Swapping side chains on a minibinder for S-adenosylhomocysteine hydrolase

Our target is a Burkholderiales protein annotated as S-adenosylhomocysteine hydrolase, possibly just one domain of it. The site spans helices, strands and loops, and it mixes basic side chains with tyrosines.

The target sequence: MATASIKQRISARIRSSKSSVFLRQEFDHFGGYRQVSRVIKELAELGQIMRVGYGVYVKARPSTISGKPVPEGALLDIGLEAMRKLGVKADIGTEARELRAGTSTQMPMSAVISVGKSRVRRAIAIGNRKIMYEKD

Our starting binder, 70 residues with two helices: MNINEFEEKKERDKKLDQMLDEIKEIKKVLSSIKKKLKKFDSKKAKEISDIIKDIEEALERIMELIDDLD

Every structure and binding outcome here is computed rather than measured. Each variant is built on the working design, the best so far. The start has no reliably predicted position on the target, so we cannot yet say what its residues touch.

We begin on the binder's second helix with E57V, R61H and D67E. Predicted binding is diminished. No clear binding mode emerges, so there are no contacts to explain why.

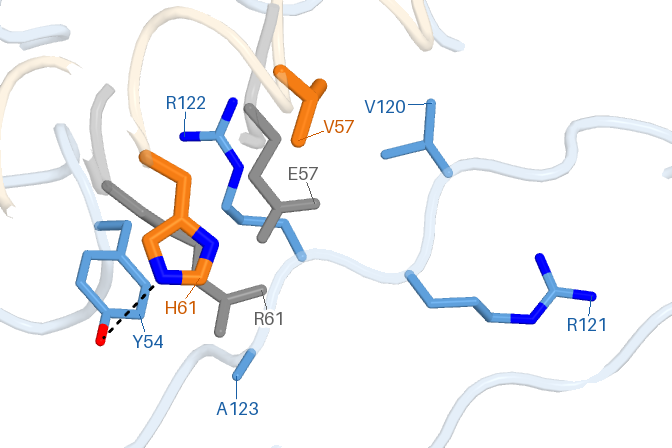
E57V and R61H with target Y54 and V120 to A123, old side chains in gray, new ones in orange and target residues in blue. Each close-up shows one of several predicted models, with close polar atoms joined by dashes; only those that persist from model to model count as bonds in the text.

Now take L16W in the first helix, with E56D and R61W in the second. Carrying these swaps, the binder is predicted to be impaired. Two bulky rings leave its placement unresolved.

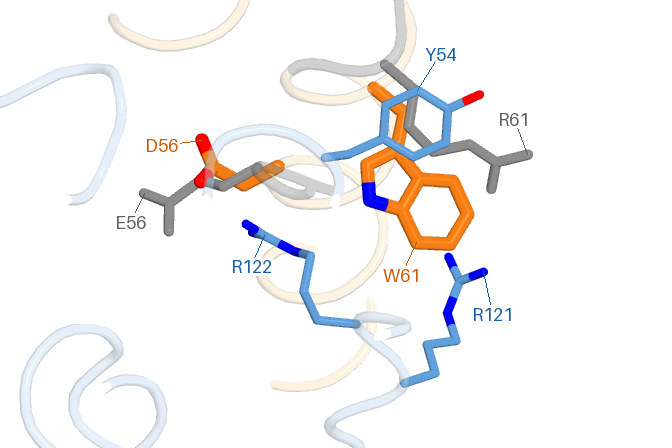
R61W and E56D with target Y54, R121 and R122.

D13K and L16G alter the first helix, and E64D the second. Compared with the working design, this variant shows a computed loss of affinity. Glycine may loosen the helix, though we cannot separate it from the other swaps.

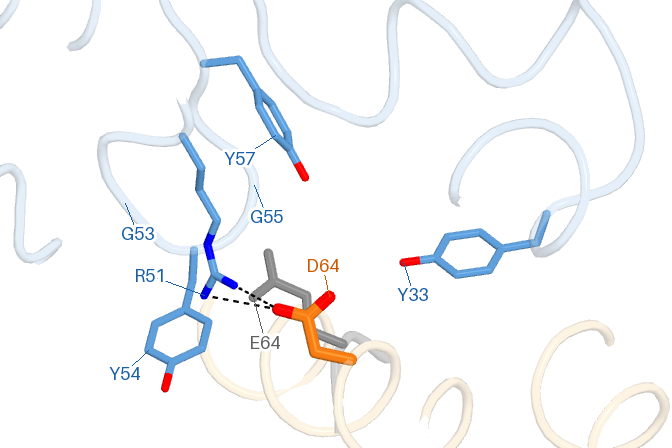
E64D with target Y33, R51, Y54 and Y57.

K53D, M63K and E64D all sit in the second helix. Predicted binding strength seems about level with the working design, and the binder still has no settled position.

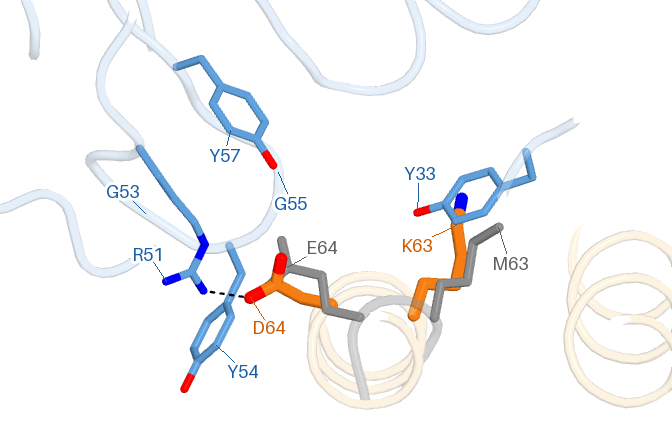
E64D and M63K with target Y33, R51, Y54 and Y57.

Next come D13E, in the first helix, and D54Y and R61I, in the second. Following these swaps, the binder is expected to bind about as tightly as before. The added hydrophobic surface finds no dependable partner.

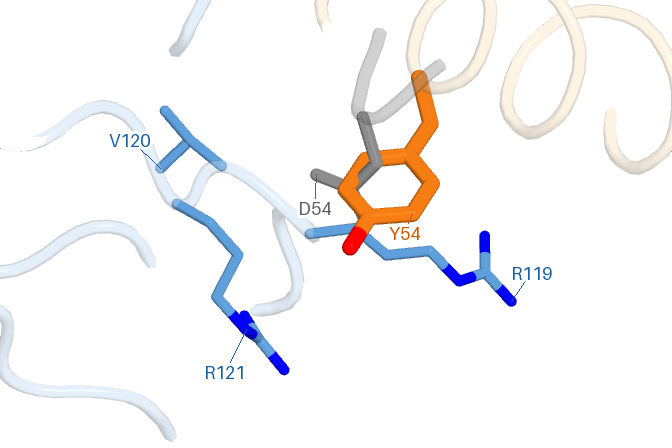
Binder swap D54Y with target R119, V120 and R121.

R61E, E64Q and D67S rearrange charge along the second helix. With them installed, the model gives a roughly equivalent binder, again without a defined interface.

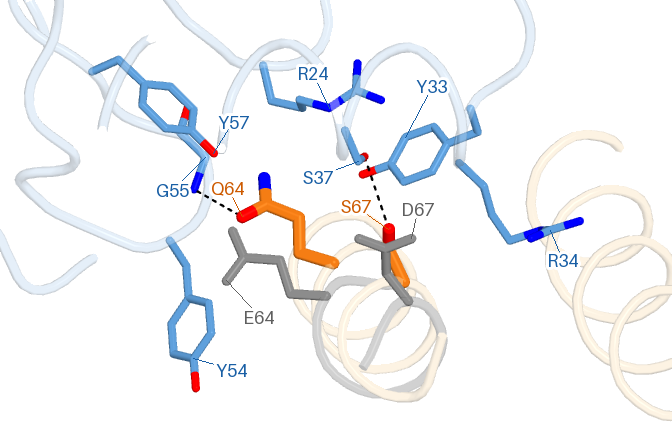
E64Q and D67S with target Y33, R34, Y54 and Y57.

D13N and L20I in the first helix, with R61K in the second, are conservative swaps. Predicted binding is more or less preserved, and the placement stays uncertain.

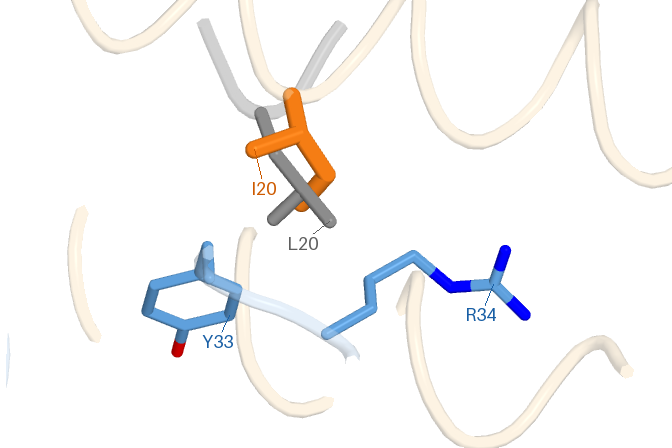
L20I with target Y33 and R34.

Consider K27A in the first helix, with E57K and R61Q in the second. This variant is computed to bind more weakly. Reversing an acid's charge could be costly at a basic site, but we have no contacts to confirm that.

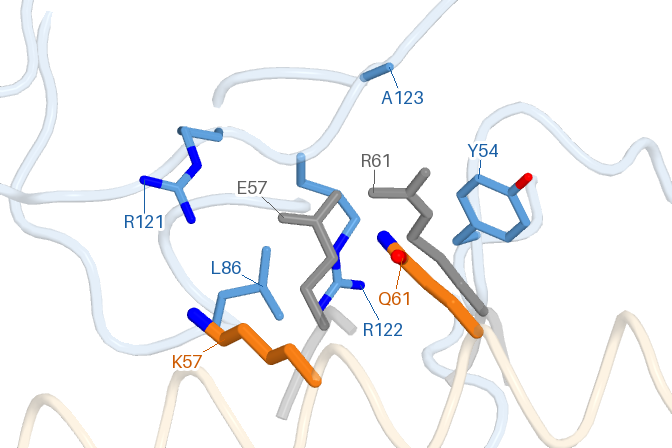
E57K and R61Q with target Y54, R121, R122 and A123.

D13E and L20M change the first helix, and E60H the second. Against the working design, we see a predicted loss of affinity, with no trustworthy structure to account for it.

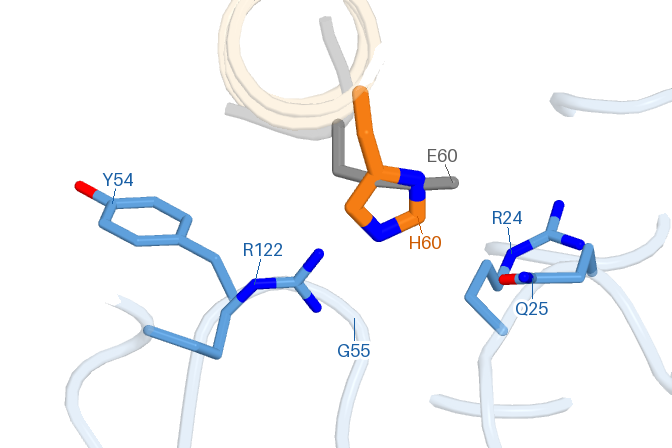
E60H with target R24, Q25, Y54 and R122.

K53N replaces a lysine in the second helix of the still unplaced starting design. Predicted binding strength is far higher. The binder now takes up a defined position, with N53 brushing target L86, V88 and R122. Such light contacts hardly explain so large a gain. Perhaps a short, neutral amide fits where a long cation sat badly beside an arginine. Aspartate here, alongside other swaps, brought no such gain. This becomes the working design.

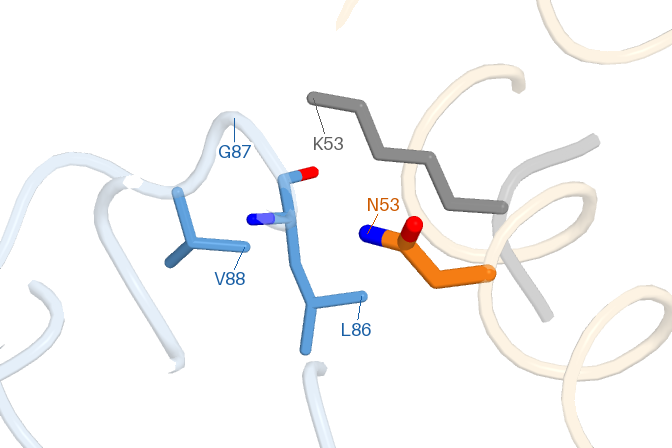
K53N with target L86, G87 and V88.

R61M changes a second-helix arginine that rests against target Y54. The binder is expected to bind about as tightly as the working design. Methionine rests on the same tyrosine, and binder E60 picks up target R24. Either long side chain can apparently cover the ring. We keep arginine.

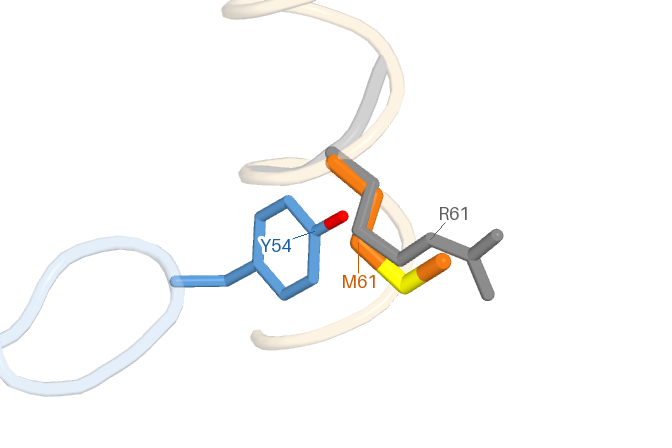
R61M with target Y54.

Now we combine K27Q, K46Q and M63K. In the first helix, K27 grazes target Q25. In the second, K46 has no lasting partner, and M63 lies against target Y33. With these installed, the binder is predicted to be superior. Q46 meets target S118, and K63 still lies on Y33, presumably through its hydrocarbon stem. Q27 makes no regular contact, and binder K24 loses its packing on target D28. Less positive charge may suit this basic surface, though no swap can be credited alone. All three carry forward.

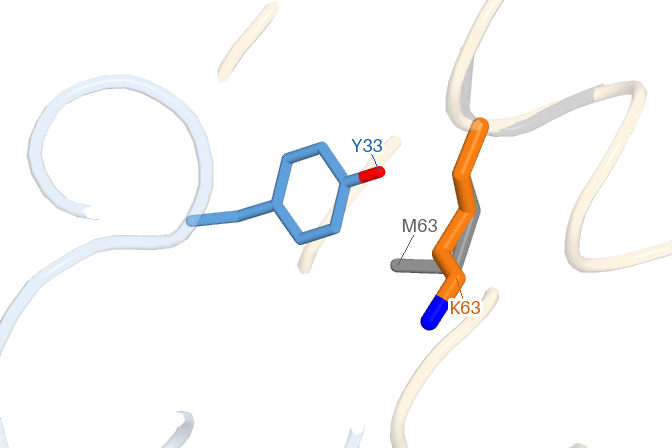
M63K with target Y33.

Take K24Q, K43D and R61M. First-helix K24 only skims target D28. In the second helix, K43 has no stable contact, while R61 now both packs against and hydrogen-bonds to target Y54. Predicted binding is enhanced. Q24 hydrogen-bonds to target D28 and leans on Y33, and D43 forms a salt bridge with target K117. M61 keeps only the packing, and binder E57 leaves target Y54. Binder N53 now packs against target L86 and hydrogen-bonds to its backbone. Since R61M alone made little difference earlier, the new polar pairings are the likelier cause. This is our new working design.

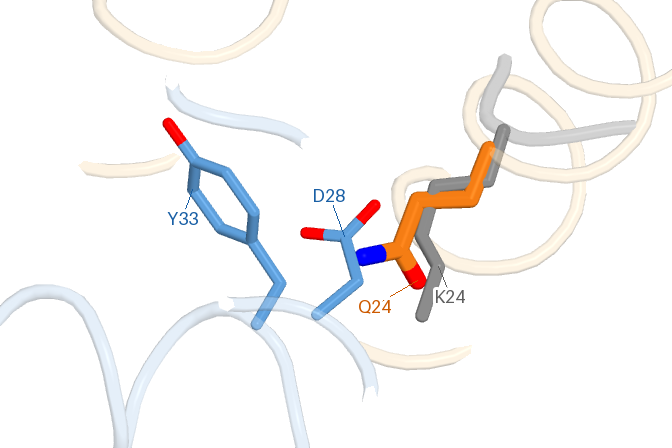
Binder swap K24Q with target D28 and Y33.

Next are D17E, N53D and E56L. First-helix D17 forms a salt bridge with target R34. In the second helix, N53 holds target L86, and E56 grazes target Q25. Carrying these swaps, the binder is severely impaired in predicted binding. E17 trades its salt bridge for a hydrogen bond to the backbone of target Y33. D53 leaves L86 for a salt bridge with target R122, and L56 finds no consistent partner. Binder D67 gains a backbone hydrogen bond with target R34, but L16 loses that arginine and Q24 loses its bond to D28.

Aspartate lacks asparagine's hydrogen-bond donor, which may be why L86 is released. We cannot divide the blame among the swaps, but a new salt bridge evidently need not repay what it displaces. We leave them behind.

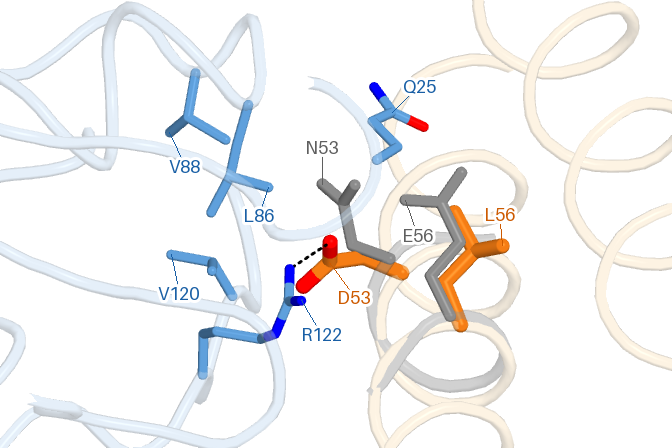
N53D and E56L with target Q25, L86, V88 and R122.

Now try L16K, S31K and E56N. In the first helix, L16 packs against target R34 and S31 has no regular partner, while second-helix E56 brushes target Q25. Compared with the working design, this variant shows a predicted gain in affinity. K16 only grazes R34, K31 remains free, and N56 still brushes Q25. Binder D13 moves against R34 as D70 loses its salt bridge there. These contacts offer no clear explanation. We carry all three swaps forward.

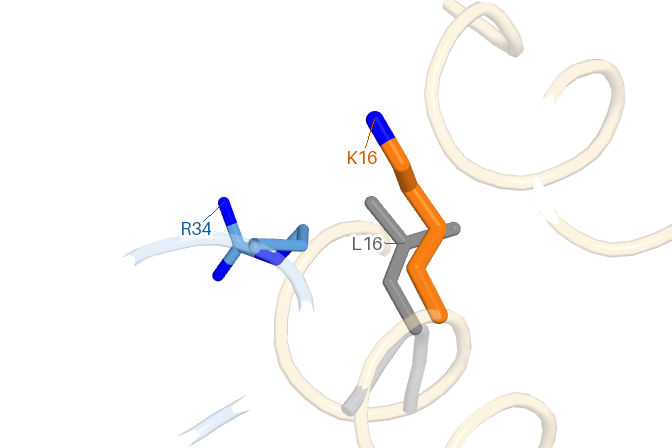
L16K with target R34.

L20I changes a first-helix leucine lying against target Y33 and R34. Predicted binding strength is lower. Isoleucine touches the same pair, but binder Q24 loses its hydrogen bond to target D28, Q27 comes off target Q25, and D67 comes off Y33. Branching nearer the backbone may shift how the helix sits, a cost that would not have shown when we tried this swap in an unplaced binder. Leucine stays.

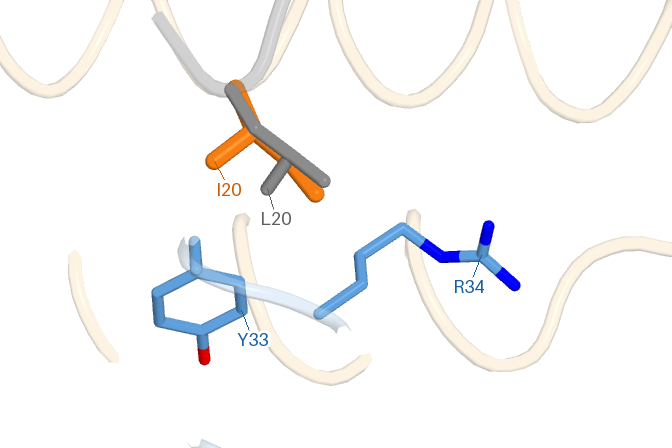
L20I with target Y33 and R34.

The best design overall therefore carries L16K, K24Q, K27Q, S31K, K43D, K46Q, K53N, E56N, R61M and M63K. It has a confidently modelled interface and far better predicted binding than the start.

Its sequence: MNINEFEEKKERDKKKDQMLDEIQEIQKVLKSIKKKLKKFDSDKAQEISDIINDINEALEMIKELIDDLD

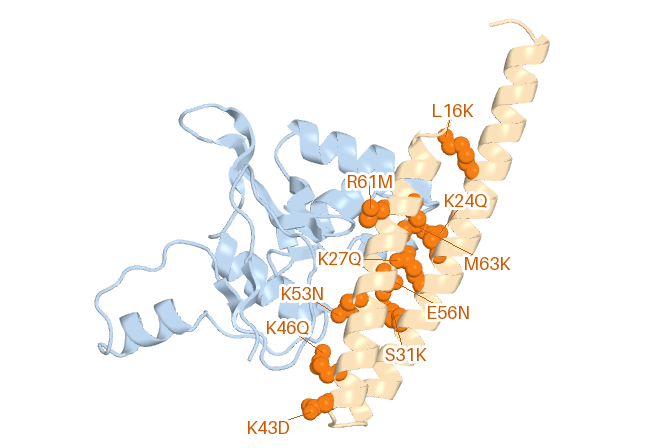
The whole final complex, with the target in pale blue, the binder in pale orange and side chains that differ from the start as orange spheres.

So what does this target want? The predictions favor a small, neutral amide at binder position 53, bonded to the backbone of target L86, which binder K34 also reaches. They favor acids facing the target's basic residues: binder D17 with R34, D43 with K117, D54 with R121 and E64 with R51. Binder D50 and E57 add hydrogen bonds along the target loop from S118 to A123, and glutamines at binder 24 and 46 meet target D28 and S118. Most of these pairings were never tested singly.

The target's tyrosines take packing partners: binder L20, K63 and D67 on Y33, and binder E60, E64 and methionine or arginine at 61 on Y54. The predictions argue against lysine at binder 53 and isoleucine at 20 and, less certainly, against aspartate at 53 or lengthening the acid at 17.